# Refining a nanobody against endoribonuclease YbeY

The target was endoribonuclease YbeY from Actinomycetota.

Target sequence: MEVEARLGDGAQRVDLAPLVDHVRFACAQVGIERATVGLVVISPDEMADISGAHRGTPEPTDVLSFPVDGPEARDWPTEGPPPELGDILICPEAAQEPLTTLAVHGLLHLVGYDHEVDDGEMLALQDDIVHAAGSA

Starting nanobody, numbered sequentially along the chain: QVQLVESGGGLVQAGGSLRLSCAASGSISSIYVMGWYRQAPGKQRELVATITFVGFIRYADSVKGRFTISRDNAKNTVYLQMNSLKPEDTAVYYCRHLQLIRGGYEDYWGQGTQVTVSS

Structure prediction before any mutation:
């Protein structure tokens, strides 16, 4: 499991380690052992630019996910290259929840959960994961 | 709406080089993922190289150091430079293009280009 994380240009300085740890933990909780994922903390200006391209019924602008192989990852072949789950983008200045919660939220979207069309399964799983990570 | 045109495949001797190109045309709005996958006969399609939305580049371990992915967003084109080719690189190579749309994304795949590496 490999998380590549960085602070984007103009982004608020935050400690990336807890975010990386929560993404790794969330992957394990959904049964994904082999994957790559990107995590970027971005500025409000960059988030607004990106969110504008993804309009309609936009998600809260504090976290966005851009999947690649993530929706297929739970059925991925055990041999060969691991799946690239995609990118999680977090804007701390817009956050309405802890950044670690946003990181878990972003991962669940990358792997195909969608709380806008489910019966509460994603947010219940998110709460369980965040609680379990805080108890470790 | 979007068409992907792959080129650059062919027959090459082991140790040789090829450069694949994949040009996207049509109703191009906002590109966020470009990549190459391959499928050998009787095998599942596998990731070769990708560039994610924010520009993270990923290679399959079997091609690291030999293959280089790049993209030219002004031309809506992704490239795969393949050096030190081996017979096990023989496959149909597919390019993939993700485009942002309102409410999500569209996932486009090319028809594939054959790469054959002879010993």
């Amino acid at each position: 499991m490999e998380v590549e994380a960085r602070l984007g240009d103009g982004a608020q300085r935050v400690d990336l380690a807890p975010l990386v740890d929560h993404v790794r933990f969330a992957c394990a909780q959904v049964g994904i052992e082999r994957a790559t994922v990107g995590l970027v903390v971005i500025s409000p200006d960059e988030m607004a630019d990106i969110s504008g391209a993804h309009r309609g019924t936009p998600e809260p602008t504090d976290v966005l996910s851009f999947p690649v192989d993530g929706p297929e990852a739970r059925d991925w072949p055990t041999e060969g290259p691991p799946p690239e789950l995609g990118d999680i983008l977090i804007c701390p200045e817009a956050a309405q929840e802890p950044l670690t919660t946003l990181a878990v939220h972003g991962l669940l979207h990358l792997v195909g959960y969608d709380h806008e069309v489910d019966d509460g399964e994603m947010l219940a799983l998110q709460d369980d994961i965040v609680h379990a990570a805080g108890s470790a | 709406q979007v068409q992907l045109v792959e080129s650059g495949g062919g027959l090459v001797q082991a140790g040789g080089s090829l450069r694949l190109s994949c040009a996207a045309s049509g109703s191009i709005s906002s590109i966020y993922v470009m990549g190459w996958y391959r499928q050998a006969p009787g095998k599942q399609r596998e990731l070769v190289a990708t560039i994610t939305f924010v520009g993270f580049i990923r290679y399959a371990d079997s091609v690291k150091g030999r293959f280089t992915i790049s993209r030219d967003n002004a031309k809506n084109t992704v490239y795969l430079q393949m050096n030190s080719l081996k017979p096990e690189d023989t496959a149909v190579y597919y390019c993939r293009h993700l485009q942002l749309i309102r409410g999500g994304y569209e996932d486009y795949w090319g028809q594939g280009t054959q790469v054959t590496v002879s010993s």

All structures and binding effects described here were computed, not measured.

## Round 1: F56I and R102E

The binder's Phe56, in CDR2, lay against target Glu4, Arg6, Gly38 and Val40, while Arg102 in CDR3 touched target Gly56. The replacements were predicted to make the nanobody bind far worse. No reliable pose emerged, so the contacts could not explain the loss.

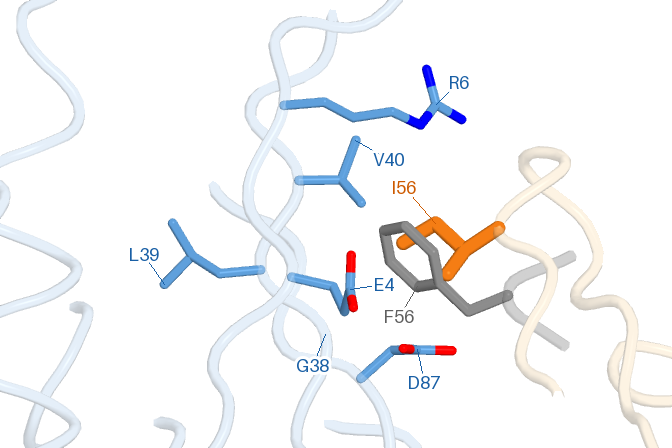
F56I beside target Glu4, Arg6, Gly38 and Val40, with the old side chain gray, the new one orange and target residues blue. These views use one predicted model apiece and draw its polar contacts as dashes; the description keeps to bonds found in a majority of the models.

## Round 2: S30T and F53L

Ser30 in CDR1 had no stable contact, whereas Phe53 in CDR2 packed against target Ile50, Phe66 and Leu89 and hydrogen-bonded through its backbone to Asp87. The pair was a major setback for modelled binding. Thr30 grazed target Ala53, and Leu53 only brushed target Ile50. Leucine was probably too small to span that hydrophobic patch.

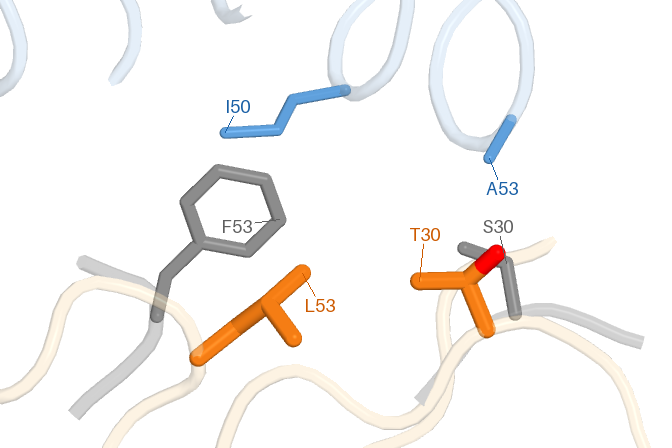
F53L and S30T near target Ile50 and Ala53, with the old binder superposed on the new pose.

## Round 3: F53L and Y105D

The same replacement at Phe53 came with one at Tyr105, which rested on target Pro67 from CDR3. Together they sharply reduced predicted binding. The complex could not be placed confidently, though losing the Phe53 ring was again a plausible cause.

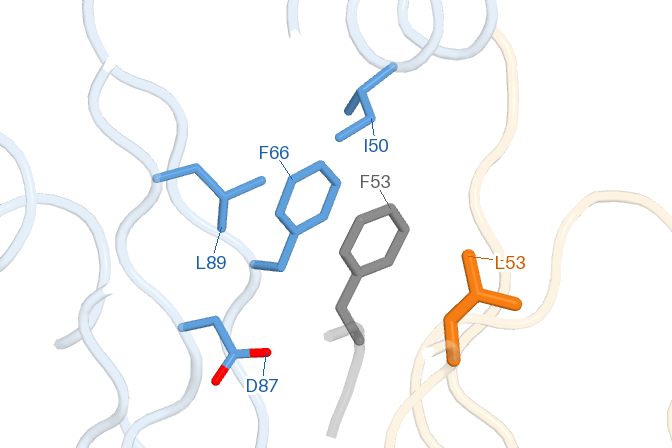
F53L overlaid on the parent's pose, beside target Ile50, Phe66, Asp87 and Leu89.

## Round 4: R58Y and R102E

Arg58 in CDR2 packed against target Thr36, and Arg102 against target Gly56. These substitutions greatly reduced computed affinity. There was no dependable pose to inspect, but trading two positive charges for one negative may have been unfavorable against so acidic a target.

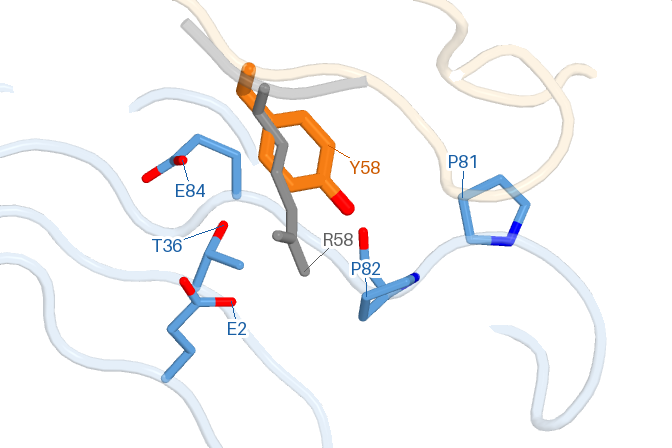
R58Y overlaid on the parent's pose, near target Thr36, Pro81 and Glu84.

## Round 5: I31L and T50V

Ile31 in CDR1 made no lasting contact, and Thr50 in CDR2 just reached target Glu84. The replacements made the nanobody bind better in the prediction, and this became the parent.

Val50 now packed against Glu84, Leu31 remained unengaged, and Arg102 left target Gly56. Swapping a hydroxyl for a methyl may have improved the fit against the aliphatic part of the glutamate, although neither change was tested alone.

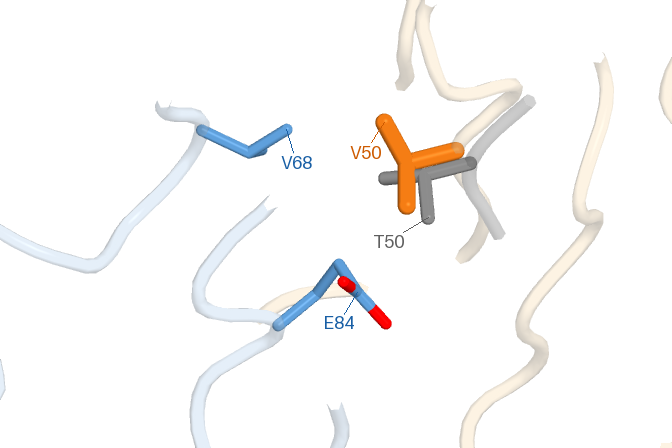
T50V beside target Val68 and Glu84.

## Round 6: S29F and I101T

Neither Ser29 in CDR1 nor Ile101 in CDR3 touched the target consistently. Replacing them was a setback for predicted binding. Phe29 found no partner and Thr101 only skimmed target Asp114, leaving the decline unexplained.

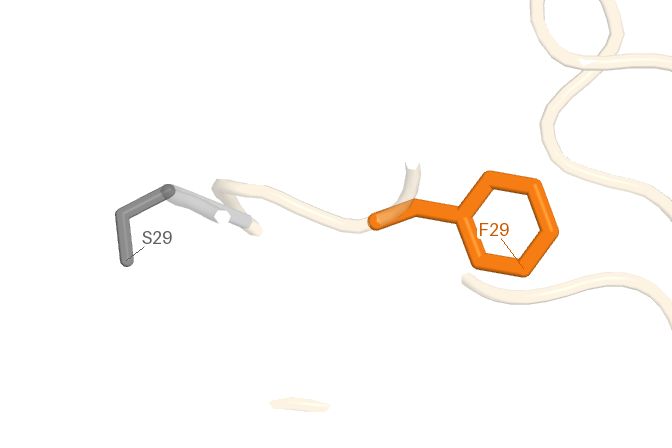
S29F, with the old binder superposed on the new pose and no target residue close enough to draw.

## Round 7: R58A and R96D

In this parent, Arg58 formed salt bridges with target Glu4 and Glu84. Arg96 in CDR3 paired with target Asp69 and hydrogen-bonded to the Val68 backbone. The replacements reduced modelled binding severely, and no credible pose remained. Presumably both ionic anchors were lost, with Asp96 also bringing a like charge toward Asp69.

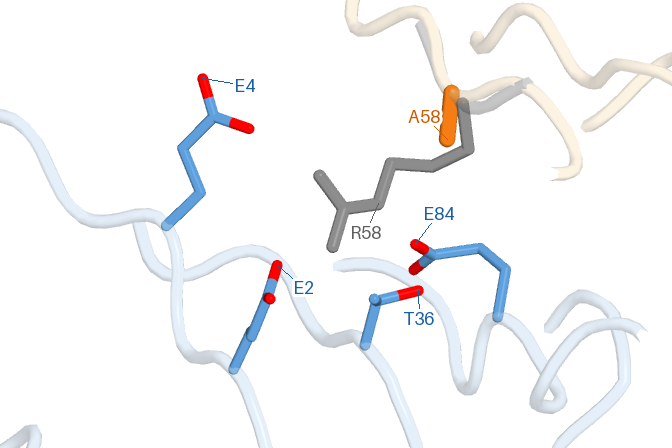
R58A overlaid on the parent's pose, near target Glu4, Thr36 and Glu84.

## Round 8: Y32F and F56L

Tyr32 in CDR1 packed on target Phe66 and hydrogen-bonded to the Pro67 backbone, while Phe56 covered the strands around target Gly38. The substitutions markedly reduced predicted affinity.

Phe32, lacking the hydroxyl, held no stable contact, and Leu56 only grazed the strands. Glycine leaves an open patch on a sheet, which a flat ring probably covers better than a branched chain.

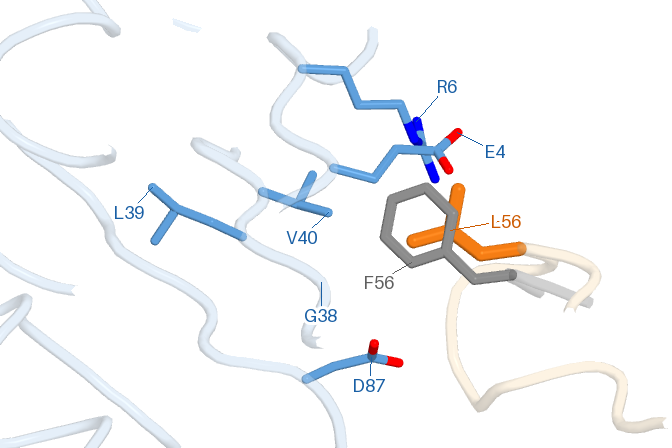
F56L beside target Glu4, Arg6, Gly38 and Asp87.

## Round 9: F56H and R58Y

Phe56 and Arg58 shared target Glu4, one packing against it and the other pairing with its charge. Replacing both was predicted to make binding much worse.

His56 barely reached target Glu4 and Asp87. Tyr58 still packed on target Thr36 and Glu84 but could not form salt bridges, and Phe53 lost its backbone bond to Asp87. A smaller, polar ring seemed a poor stand-in for Phe56, and new contacts elsewhere did not compensate.

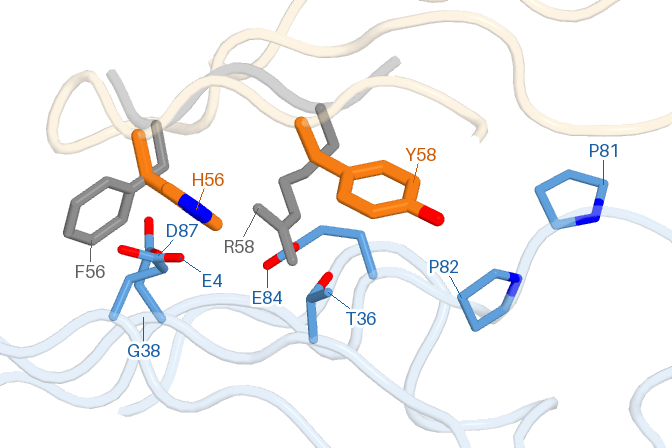
F56H and R58Y near target Glu4, Thr36, Glu84 and Asp87.

## Round 10: V33T and F53Y

Val33 in CDR1 touched target Val68, and Phe53 occupied its hydrophobic patch. Introducing these two hydroxyls was a large setback for computed binding.

Thr33 kept its contact. Tyr53 retained target Ile50 and Leu89 but lost Phe66, and Thr52 no longer packed on target Glu84. Burying polar groups against these greasy surfaces was probably costly.

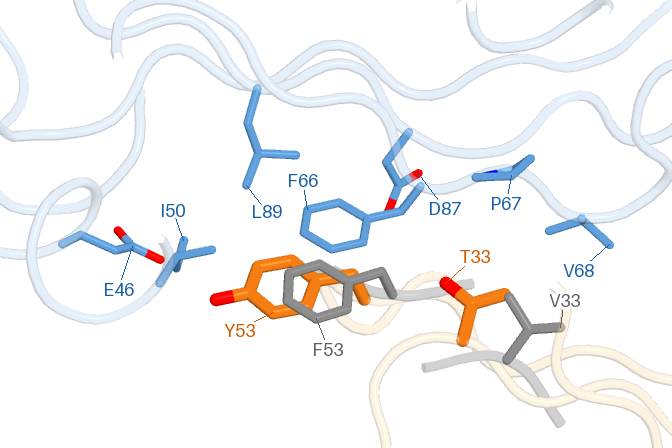
F53Y and V33T beside target Ile50, Phe66, Val68 and Leu89.

## Round 11: T52K and F56K

Thr52 in CDR2 packed on target Glu84 and hydrogen-bonded to Asp87, close to the Phe56 site. The two lysines strongly reduced predicted binding.

Lys52 did form salt bridges with Glu84 and Asp87, and Lys56 with target Glu4. However, position 56 gave up target Arg6, Gly38 and Val40, and Phe53 lost target Phe66. Added charge pairs apparently could not repay the lost packing.

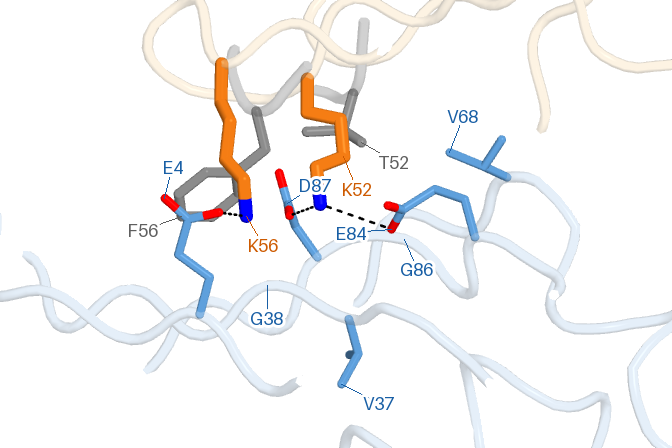
T52K and F56K near target Glu4, Glu84 and Asp87.

## Round 12: F56I and R58K

Phe56 spanned the target's strands, and Arg58 bridged its Glu4 and Glu84. These substitutions greatly reduced modelled affinity. Ile56 touched only Glu4, and Lys58 kept only the Glu4 salt bridge. Each conserved its general chemistry but probably lacked the breadth of the original ring or guanidinium group.

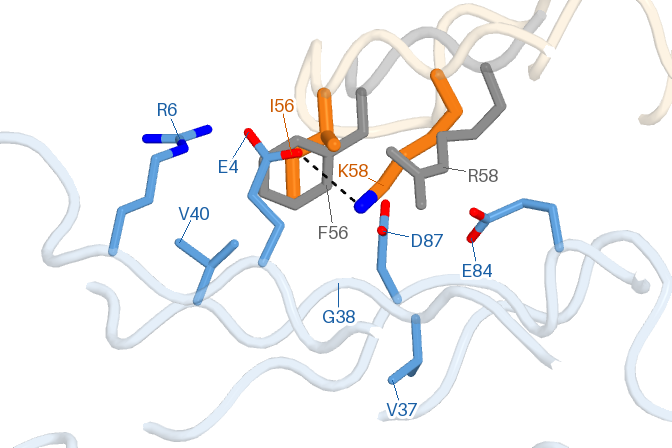
F56I and R58K near target Glu4, Gly38, Val40 and Glu84.

## Round 13: I101T and Y105N

Ile101 had no regular partner, while Tyr105 lay on target Pro67. The replacements were predicted to make the nanobody bind better, and both were carried forward.

Thr101 lightly touched target His54, and Asn105 only brushed Pro67. Leu31 gained packing on target Ala53 and His54, and Arg102 regained target Gly56, so the benefit may have come from the loops resettling. I101T had also appeared in the weaker round 6 design, so its own contribution was unclear.

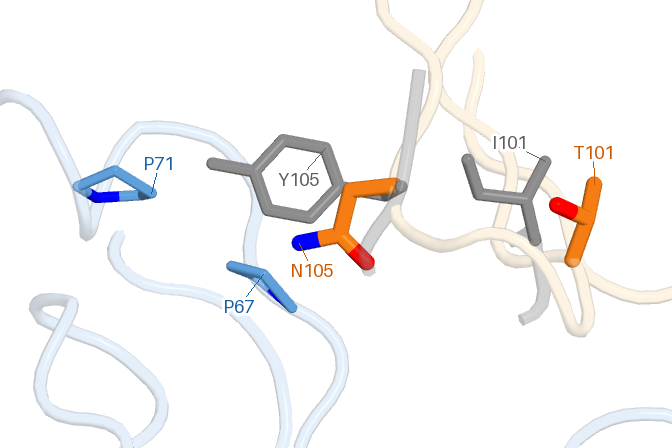
Y105N and I101T, with target Pro67 and Pro71.

## Round 14: L98A and R102I

In CDR3, Leu98 packed on target Val68 and Arg102 on target Gly56. The pair was roughly neutral for predicted binding, and the parent was kept.

Ala98 lost its contact, but Arg96 gained packing on Val68, and Ile102 still rested on Gly56. Position 102 therefore did not seem to need a positive charge.

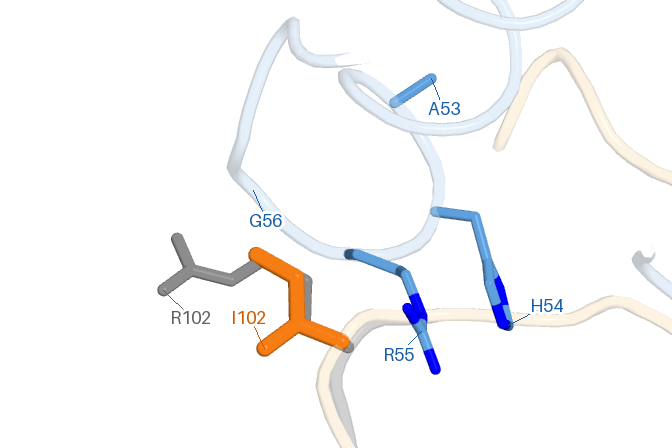
R102I beside target His54, Arg55 and Gly56.

## Round 15: V50T and R58F

Val50 packed on target Glu84. Arg58, besides its salt bridges, now hydrogen-bonded to the target's Val37 backbone. The replacements reduced computed binding substantially.

Thr50 still met Glu84, but Phe58 kept only target Thr36, and Phe53 lost its backbone bond to target Asp87. Losing the arginine's polar network was the likelier cause.

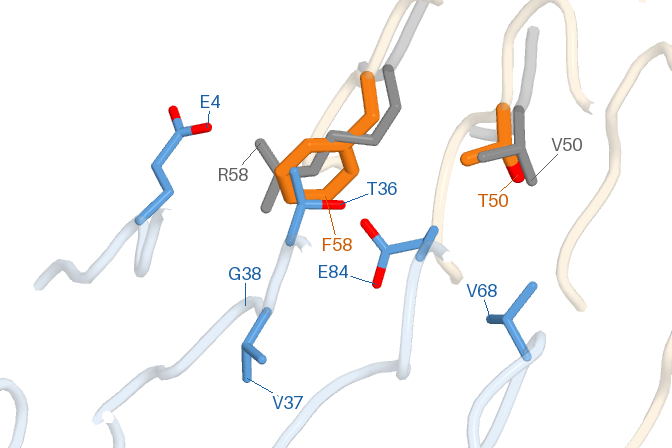
R58F and V50T near target Glu4, Thr36, Val37 and Glu84.

## Round 16: F56I and R58F

Phe56 again supplied the packing around target Gly38, and Arg58 the neighboring salt bridges. The substitutions cut predicted affinity sharply.

Ile56 again reached only target Glu4. Phe58 packed against target Glu4, Thr36, Val37 and Glu84 without any polar bond, suggesting that filling this acidic site was not enough.

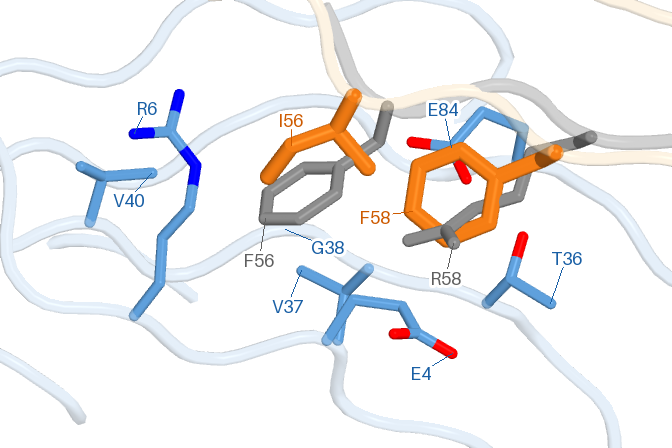
F56I and R58F beside target Glu4, Thr36, Val37 and Glu84.

## Round 17: V33A and L98V

Val33 and Leu98 both packed on target Val68. Shortening them made the nanobody bind better in the model, and both replacements were kept.

Ala33 only grazed Val68 and Val98 only grazed target Pro67, while Phe53 gained packing on Val68. The smaller side chains may have made room for that ring. The gain came despite Leu31 leaving target Ala53 and His54, and Val50 leaving target Glu84.

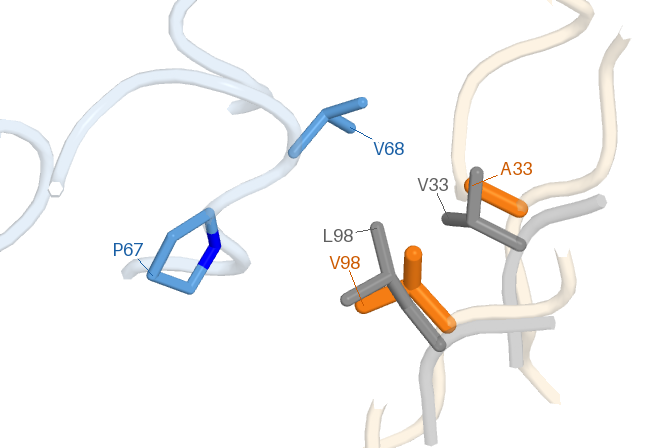
L98V and V33A beside target Pro67 and Val68.

## The resulting design

The round 17 design was the best overall, carrying I31L, V33A, T50V, L98V, I101T and Y105N. It had a confidently modelled interface and was predicted to bind far better than the starting nanobody.

Final sequence: QVQLVESGGGLVQAGGSLRLSCAASGSISSLYAMGWYRQAPGKQRELVAVITFVGFIRYADSVKGRFTISRDNAKNTVYLQMNSLKPEDTAVYYCRHVQLTRGGNEDYWGQGTQVTVSS

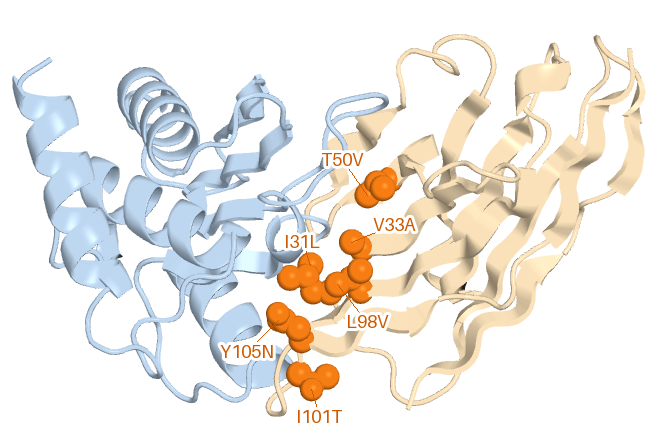
The final complex, with the target pale blue, the binder pale orange and side chains differing from the start as orange spheres.

## What the target wants

The predictions favored an intact CDR2 core, although paired replacements left individual contributions inferred. That meant phenylalanine at binder position 53 against target Phe66, Pro67 and Val68, and another at 56 across Glu4, Arg6, Gly38 and Val40. It also meant arginine at 58 to bridge target Glu4 and Glu84. Target Asp87 took hydrogen bonds from Thr52 and the backbones of Phe53 and Val54.

Outside CDR2, the favored design held target Asp69 with Arg96 and Tyr37, and covered target Phe66 with the hydrophobic Leu31 and Leu100. Framework Gln44, Glu46 and Ala60 rested on the target loop carrying Pro77 and Pro81.

Predicted gains came around this core, with subtle changes at 31 and 50, small polar residues at 101 and 105, and shorter hydrophobic ones at 33 and 98. The models argued against aliphatic or polar substitutes for either phenylalanine, against replacing Arg58 even with lysine, and against adding salt bridges at the expense of packing. Every design that added an acidic residue to CDR3 also fared much worse, though each carried a CDR2 replacement too.